# Side-chain swaps in an antibody against an Emiliania huxleyi RAP domain-containing protein

Target, the RAP domain-containing protein from Emiliania huxleyi: MQDTQVTISEFQRSVAVALAAVQHGFEEEHLEPRTGYSIDLALPSSRVAVEVDGPSHFLLPDGRGVRKPNGSTLLKRRLLAAAGWRVISVPFYEWDGFATAKERQTYLQGAVAPLLG

Starting antibody Fv, numbered sequentially along each chain: VH: QVQLKQSGPGLVAPSQSLSITCTVSGFSLTDRGVSWVRQPPGKGLEWLGVIKIRGNTYYNSALKSRLTISKDNSKSQVFLKMNSLQSEDTARYYCASEDTFLLTMDYWGQGTSVTVSA VL: DVLMTQSPLSLPVSLGDQASISCRSSQSLLYSKGVNVLEWYLQKPGQSPKLLIYKASNRFSGVPNRFSGSGSGTDFTLKISRVEAEDLGVYYCFQTMELPLTFGGGTKLEIK

Structure prediction before any mutation:
């Protein structure tokens, strides 16, 4: 069985690279002590959680390609919020929707910067 | 296995429209975007545009007014349409699957040869 | 637009030689620490292009380790340590920093 570090997805790596362009000091795979969840990318001092939601986090798409979060994904978001985290979801289909590295950087800056306060 | 199969030879008359169909297999158009690239004879590659998982599109600004990319997820088909063809549009046209996270063009169709006679 | 300039335009080699291909961008492709959004593609004669290198230095699956990419910012290099017959063709660099996405003009690797 491979350890957790070996199984970190290319998706999470892609988001982490973009986040690193606009923020310092975030932690990958941060174990949140009150909930027991691992936060994909965490800014603990600001209590901002950036969750990288791959295909397994969603129900099967409808004919327009729209996906809804599955129950476990919604539960995680709700429990982290109850523990005082501000949760930003980065769904794989939204991440796909940007054509350039610069657009991805701009998206994360816009999502995270208002929450650092 | 991932495959992209393109329609046959393109049109040959000026001022007409080009239509190429890219039929994909081995992945779903709800999981990956598809890019279009062309190559004039003896020349380099030119990126034309891309259609993303959710159907939004980006185009090379030089061609944007003449170019439409669309898809039908249920048929696994992506369509390239280009209007008002001129002789400089003579090229081989490729579709390519896009890695969703790296944005690389990792699997390519065989290309469609399009000749626009003057 | 980000202009991608490759040199040389043609690179004649003998089999077994080392080859070095340059790509320069008109603006920085440095995205974050250590990450440049620069790719290399090879188009062999009569074939579709194939991905070789992504993020300037990462080899795509199945690419032999005689291929190596390096560089940062605006200057990038693809090296082939020992050229084989299957390496012949046209090499293109490609950037995904800004729209429109752009290729370099190509470098033809050919036998002397």
């Amino acid at each position: 069985m491979q350890d957790t570090q070996v199984t970190i997805s290319e998706f999470q790596r892609s988001v982490a690279v973009a986040l690193a362009a606009v923020q310092h000091g975030f932690e990958e795979e941060h174990l949140e002590p009150r909930t027991g969840y691992s936060i994909d990318l965490a800014l603990p001092s600001s209590r901002v959680a950036v969750e990288v939601d791959g295909p397994s986090h969603f129900l099967l798409p409808d004919g327009r390609g729209v996906r809804k979060p599955n129950g476990s994904t919604l539960l995680k978001r709700r429990l982290l919020a109850a523990a005082g985290w501000r949760v930003i979801s980065v769904p794989f289909y939204e991440w796909d929707g940007f054509a350039t590295a610069k657009e991805r950087q701009t998206y994360l800056q816009g999502a995270v910067a208002p929450l650092l306060g | 296995q991932v495959q992209l199969k393109q329609s046959g030879p393109g049109l040959v008359a000026p001022s007409q429209s080009l239509s190429i169909t890219c039929t994909v297999s081995g992945f779903s158009l709800t999981d990956r975007g598809v890019s279009w690239v062309r190559q004039p004879p003896g020349k380099g590659l030119e990126w034309l545009g891309v259609i993303k998982i959710r159907g939004n599109t980006y185009y090379n600004s030089a061609l944007k007014s003449r170019l439409t990319i669309s898809k039908d997820n249920s048929k696994s088909q992506v369509f390239l349409k280009m209007n008002s063809l001129q002789s400089e549009d003579t090229a081989r046209y490729y579709c390519a699957s896009e890695d969703t996270f790296l944005l690389t063009m990792d699997y390519w169709g065989q290309g469609t040869s399009v000749t626009v006679s003057a | 637009d980000v202009l991608m300039t490759q040199s040389p335009l043609s690179l004649p080699v003998s089999l077994g030689d080392q080859a070095s291909i340059s790509c320069r961008s008109s603006q920085s492709l440095l995205y974050s620490k250590g990450v440049n959004v620069l790719e290399w593609y090879l188009q062999k004669p009569g074939q579709s292009p194939k991905l070789l290198i992504y993020k300037a230095s990462n080899r795509f699956s199945g690419v032999p380790n005689r291929f190596s990419g390096s560089g940062s910012g605006t200057d990038f290099t693809l090296k082939i340590s020992r050229v084989e017959a299957e390496d012949l063709g046209v090499y293109y660099c490609f950037q995904t920093m800004e729209l429109p996405l752009t290729f370099g003009g190509g470098t033809k690797l050919e036998i002397k």

All structures and binding effects described here were computed and are not experimental measurements.

1. Heavy-chain Arg54 to Ile and Tyr58 to Gly (CDR-H2), with light-chain Ser32 to Met (CDR-L1), were predicted to weaken binding. Position 54 lost its salt bridge to target Glu94, and Gly58 gave up the tyrosine's hydrogen bonds to target Gly97 and Glu103. Met32 could not replace the serine's hydrogen bond to the backbone of target Val17. Any of these losses could have contributed, and the starting design remained the reference.

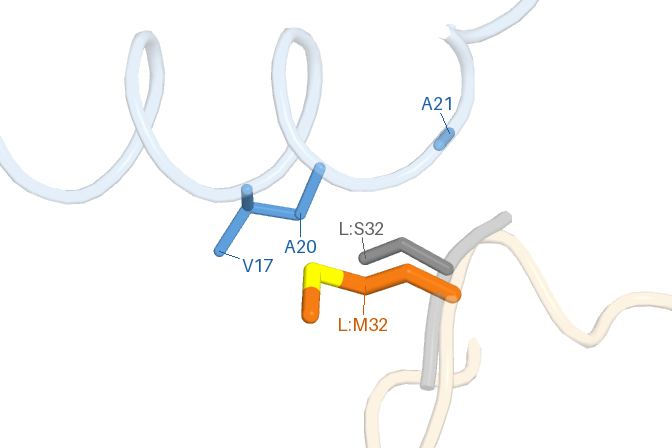
Light-chain Ser32 to Met beside target Val17, Ala20 and Ala21, with the old side chain gray, the new one orange and target residues blue. In every panel, a dashed line is a polar contact in that particular model; the discussion ignores those that don't recur across predictions.

2. Light-chain Tyr31 to Asn (CDR-L1) and Leu99 to Ile (CDR-L3) made the modelled interaction much weaker. Tyr31 had rested against target Val17, Ala18 and Ala101, hydrogen-bonding to the Ala101 backbone, while Leu99 had touched target Thr100. The variant could not be placed reliably on the target, so its contacts offered no explanation.

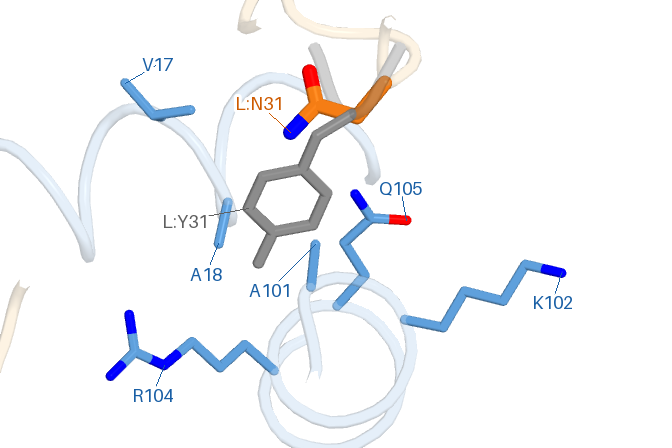
Light-chain Tyr31 to Asn near target Val17, Ala18 and Ala101.

3. Heavy-chain Phe101 to Arg (CDR-H3) and light-chain Tyr31 to Val left predicted affinity about the same. Arg101 kept the backbone hydrogen bonds to target Ser14 and Arg104 and stayed against target Phe11, exchanging target Phe92 for Glu10. Val31 retained only target Val17, while light-chain Lys55 gained a salt bridge to target Glu10. Gains and losses may have cancelled, and the reference stood.

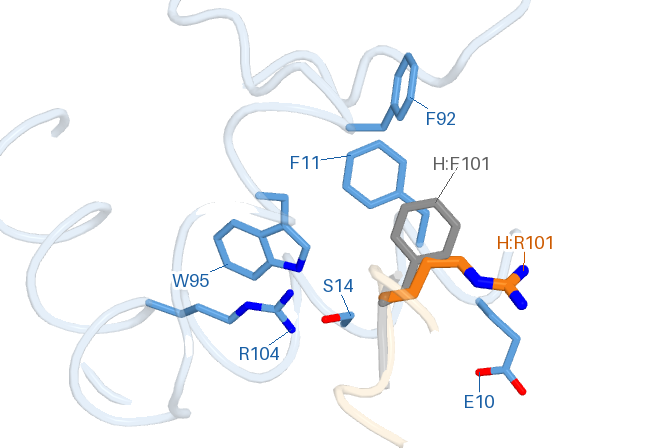
Heavy-chain Phe101 to Arg among target Glu10, Phe11, Ser14, Phe92 and Arg104.

4. Heavy-chain Thr30 to Ile and Asp31 to Leu (CDR-H1) were computed to be roughly neutral. A backbone hydrogen bond and a salt bridge to target Arg67 disappeared. Ile30 only grazed the surface, while Leu31 settled against target Pro55 and Phe92. The Arg67 contacts therefore seemed replaceable, though neither swap was kept.

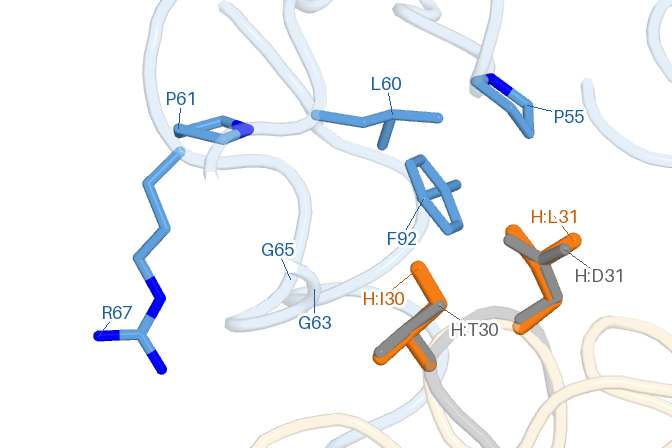
Heavy-chain Thr30 to Ile and Asp31 to Leu near target Pro55, Pro61, Arg67 and Phe92.

5. With light-chain Ser32 to Trp, Met97 to Tyr and Leu99 to Asn, the antibody was predicted to bind far more weakly. Trp32 covered the same target helix as serine but lacked the hydrogen bond to target Val17. In CDR-L3, Tyr97 lost the backbone pairing with target Lys102, and Asn99 hardly reached target Thr100. The added aromatic bulk apparently did not make up for these losses.

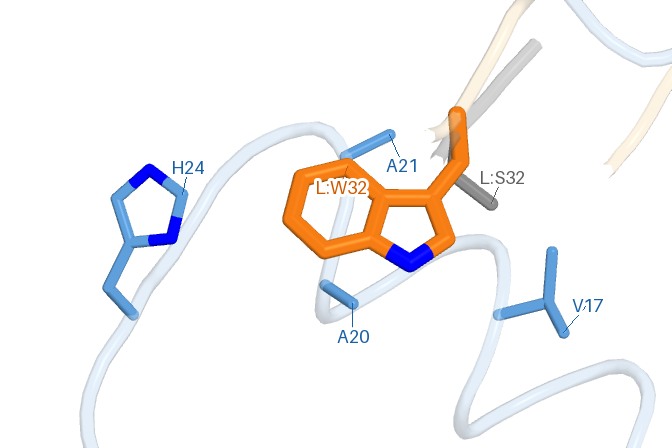
Light-chain Ser32 to Trp beside target Val17, Ala20, Ala21 and His24.

6. Heavy-chain Asn56 to Tyr (CDR-H2) and Phe101 to Leu were computed to be strongly unfavorable. Asn56 had hydrogen-bonded to the backbone of target Gly97, which Tyr56 merely brushed. Leu101 still met target Phe11, but lost target Phe92 and the backbone hydrogen bond to target Ser14. The pair may have loosened CDR-H2 and CDR-H3 together.

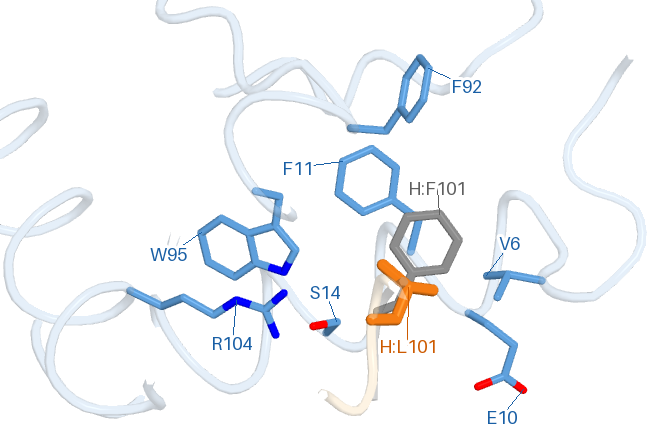
Heavy-chain Phe101 to Leu among target Glu10, Phe11, Ser14 and Phe92.

7. Heavy-chain Ile53 to Val, Arg54 to Met and Asn56 to Arg, all in CDR-H2, were predicted to strengthen binding. Arg56 preserved the hydrogen bond to target Gly97 and also lay against that residue, as its long side chain allows. Met54 touched target Gly63 and Tyr93 but gave up the Glu94 salt bridge. Val53 made no lasting contact, and CDR-H1 released target Arg67.

   Elsewhere, heavy-chain Phe101 gained contact with target Ser14, and light-chain Tyr31 with target Ala21. The antibody may have shifted to a better fit on that helix, though no single swap could be credited. This design became the reference.

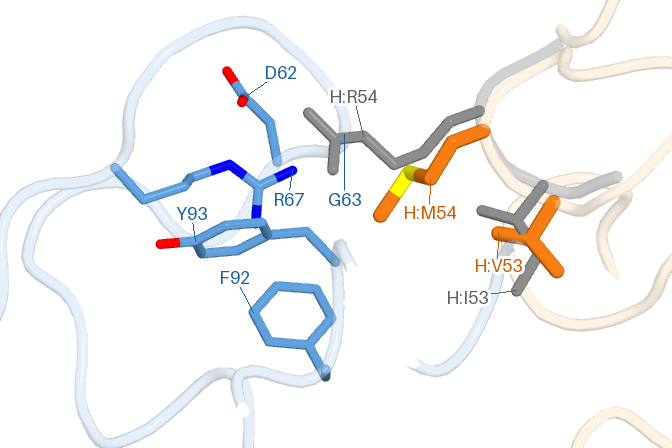
Heavy-chain Arg54 to Met and Ile53 to Val near target Gly63, Phe92 and Tyr93, with the old binder laid onto the new pose.

8. Heavy-chain Arg56 to Lys and light-chain Ser32 to Asn lowered predicted affinity relative to the new reference. Lys56 kept the positive charge and still touched target Gly97, but no longer hydrogen-bonded to its backbone. Asn32 reproduced the serine's contacts. This suggested that charge alone was insufficient at position 56, although a cost from the larger Asn32 could not be excluded.

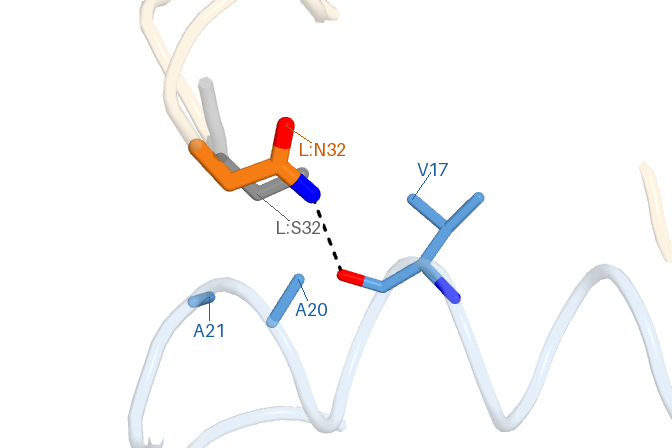
Light-chain Ser32 to Asn beside target Val17, Ala20 and Ala21.

9. After light-chain Ser32 to Leu, Met97 to Val and Leu101 to Thr, the modelled interaction got much weaker. Leu32 lost the hydrogen bond to target Val17 and the contact with target Ala20 and Ala21. Val97 no longer paired with the backbone of target Lys102, and Thr101 lost the leucine's faint touch on target Ala99 and Thr100. The missing hydrogen bonds echoed step 5, and regaining the target Arg67 salt bridge did not compensate.

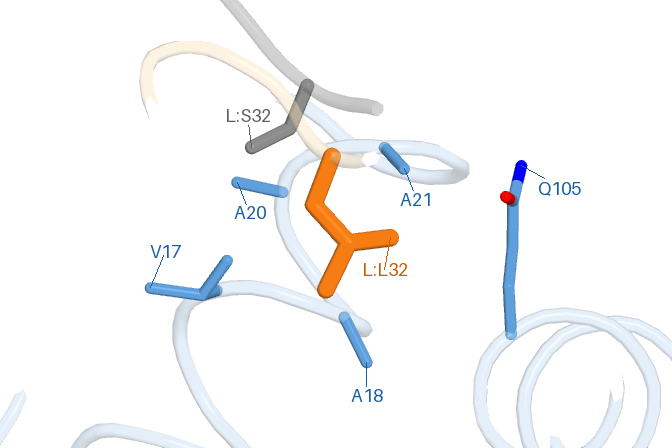
Light-chain Ser32 to Leu near target Val17, Ala20, Ala21 and Gln105.

10. Heavy-chain Tyr58 to Lys and light-chain Leu99 to Lys made little difference to predicted affinity. Lys58 lost the hydrogen bond to target Gly97, but stayed against target Ala99 and replaced the hydrogen bond to target Glu103 with a salt bridge. Lys99 only skimmed target Thr100 and Glu103. Reaching the glutamate with an opposite charge may have offset the losses. The reference was unchanged.

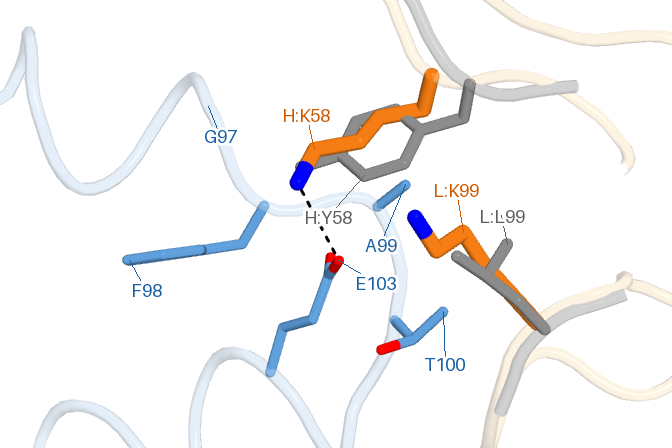
Heavy-chain Tyr58 to Lys and light-chain Leu99 to Lys near target Gly97, Ala99, Thr100 and Glu103.

11. Heavy-chain Tyr58 to Asn, with light-chain Val37 to Ile and Thr96 to Ser, was computed to be unfavorable. Both light-chain positions kept their contacts with target Ala101, although light-chain Ser32 lost its hydrogen bond to target Val17. Asn58 touched target Ala99 but bonded to neither Gly97 nor Glu103. Unlike tyrosine or lysine, it was probably too short to reach the glutamate.

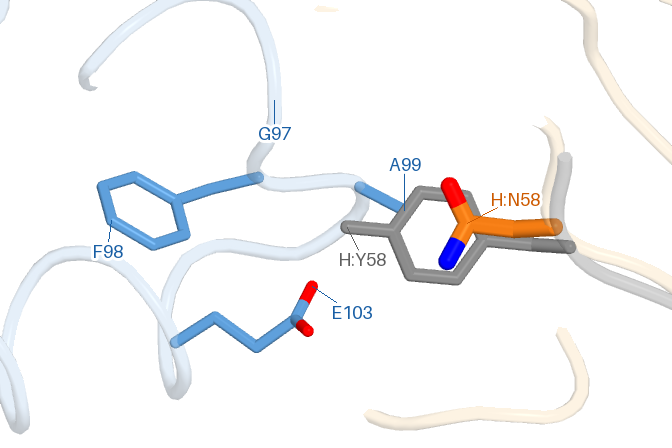
Heavy-chain Tyr58 to Asn near target Gly97, Ala99 and Glu103.

12. Heavy-chain Phe101 to Met and Leu103 to Val, both in CDR-H3, were predicted to weaken binding greatly. Phe101 had nestled among target Thr7, Glu10, Phe11, Ser14 and Trp95, while Leu103 had lain against target Thr100 and Arg104. No dependable binding geometry emerged for the variant. Both replacements were hydrophobic, which hinted that shape and reach also mattered here.

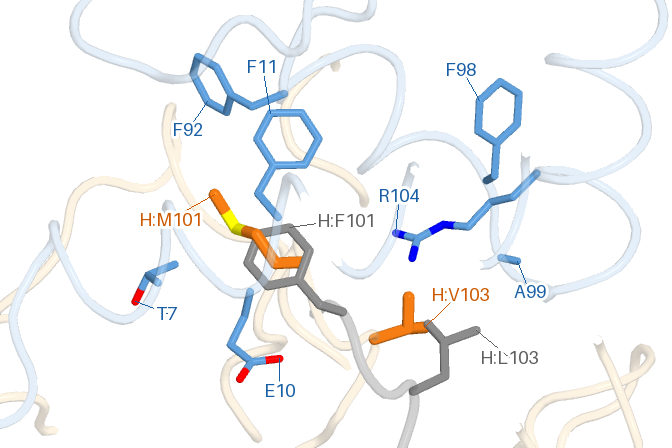
Heavy-chain Phe101 to Met and Leu103 to Val near target Glu10, Phe11, Ala99 and Arg104.

13. With heavy-chain Thr100 to Lys and Phe101 to Tyr, the antibody was predicted to bind more tightly. Lys100 kept the threonine's contact with target Asp96 and added a salt bridge to it. Tyr101 retained an aromatic ring against target Glu10, Phe11, Ser14 and Trp95, and both backbone hydrogen bonds to target Arg104 survived. The new charge pair was a plausible source of the gain, but the swaps were not tried separately. Both were carried into the reference.

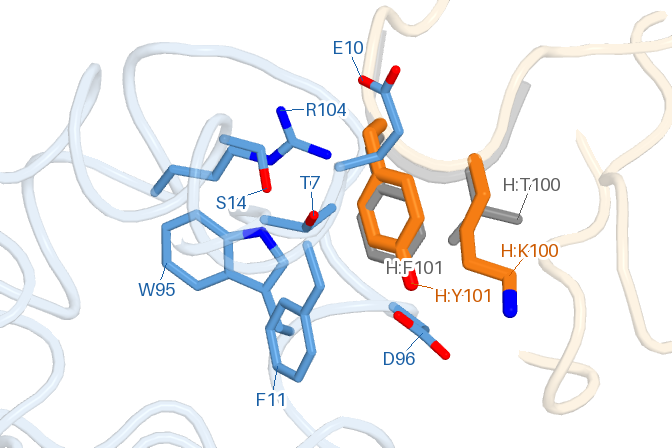
Heavy-chain Phe101 to Tyr and Thr100 to Lys among target Glu10, Phe11, Trp95, Asp96 and Arg104.

14. Heavy-chain Tyr58 to Asp and Tyr101 to Asp, with light-chain Tyr31 to Glu, sharply lowered predicted affinity. The variant's position on the target was too uncertain to read contacts from. The heavy-chain tyrosines had touched target Glu103 and Glu10, respectively, and light-chain Tyr31 had covered a nonpolar patch around target Val17. Charge repulsion and the loss of the rings were both reasonable suspects.

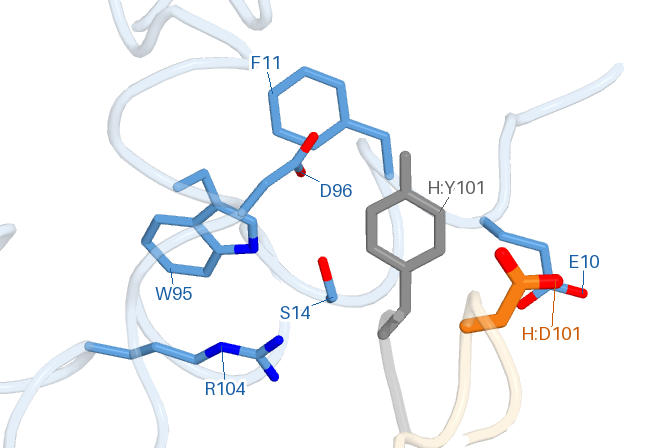
Heavy-chain Tyr101 to Asp near target Glu10, Phe11, Ser14 and Trp95, with the variant laid onto the earlier design's pose.

15. Heavy-chain Arg56 to Ser and Leu103 to Gln made the modelled interaction far weaker. The short Ser56 lost hold of target Gly97, and neighboring heavy-chain Tyr58 lost its hydrogen bond to target Glu103. Gln103 found a hydrogen bond to the backbone of target Phe98, but gave up the leucine's fit against target Thr100 and Arg104. That polar gain apparently could not cover the losses.

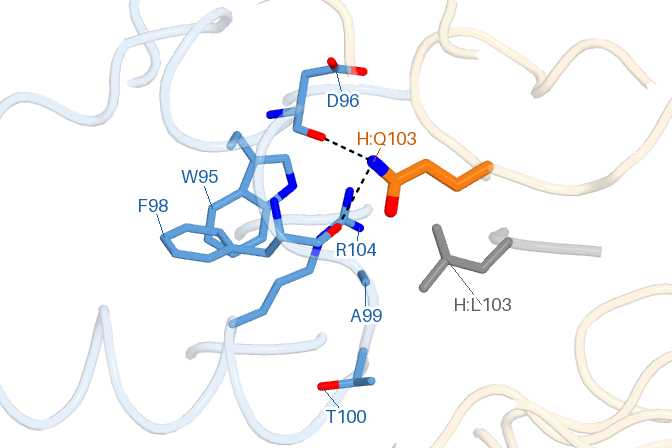
Heavy-chain Leu103 to Gln near target Phe98, Thr100 and Arg104.

The best design was the reference from step 13, predicted to bind far more tightly than the start, with a confidently modelled interface. It carried heavy-chain Ile53 to Val, Arg54 to Met, Asn56 to Arg, Thr100 to Lys and Phe101 to Tyr, with the light chain unchanged.

Final antibody Fv: VH: QVQLKQSGPGLVAPSQSLSITCTVSGFSLTDRGVSWVRQPPGKGLEWLGVIKVMGRTYYNSALKSRLTISKDNSKSQVFLKMNSLQSEDTARYYCASEDKYLLTMDYWGQGTSVTVSA VL: DVLMTQSPLSLPVSLGDQASISCRSSQSLLYSKGVNVLEWYLQKPGQSPKLLIYKASNRFSGVPNRFSGSGSGTDFTLKISRVEAEDLGVYYCFQTMELPLTFGGGTKLEIK

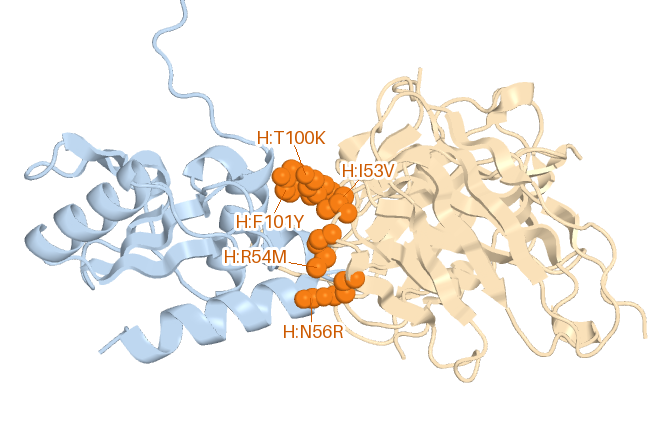
The whole final complex, with the target pale blue, the binder pale orange and side chains that differ from the start as orange spheres.

Because swaps always came in groups, preferences at single positions remain inferences. The predictions favored a heavy chain that gripped the target from Trp95 to Arg104. This meant a hydrogen-bond donor reaching the target Gly97 backbone from position 56, as arginine did, and a long side chain such as tyrosine or lysine reaching target Glu103 from position 58. It also meant lysine at 100 opposite target Asp96, leucine at 103, and an aromatic ring at 101 against target Phe11 and Trp95, although arginine was tolerated there. Salt bridges to target Arg67 and Glu94 appeared dispensable.

On the light chain, the predictions favored the small Ser32 hydrogen-bonding to target Val17, tyrosine or possibly valine at 31 against the same helix, and positions 96 and 97 pairing with the backbone of target Ala101 and Lys102. They argued against larger residues at light-chain 32, replacing light-chain Met97, short side chains at heavy-chain 56 or 58, and acidic residues facing target Glu10 or Glu103.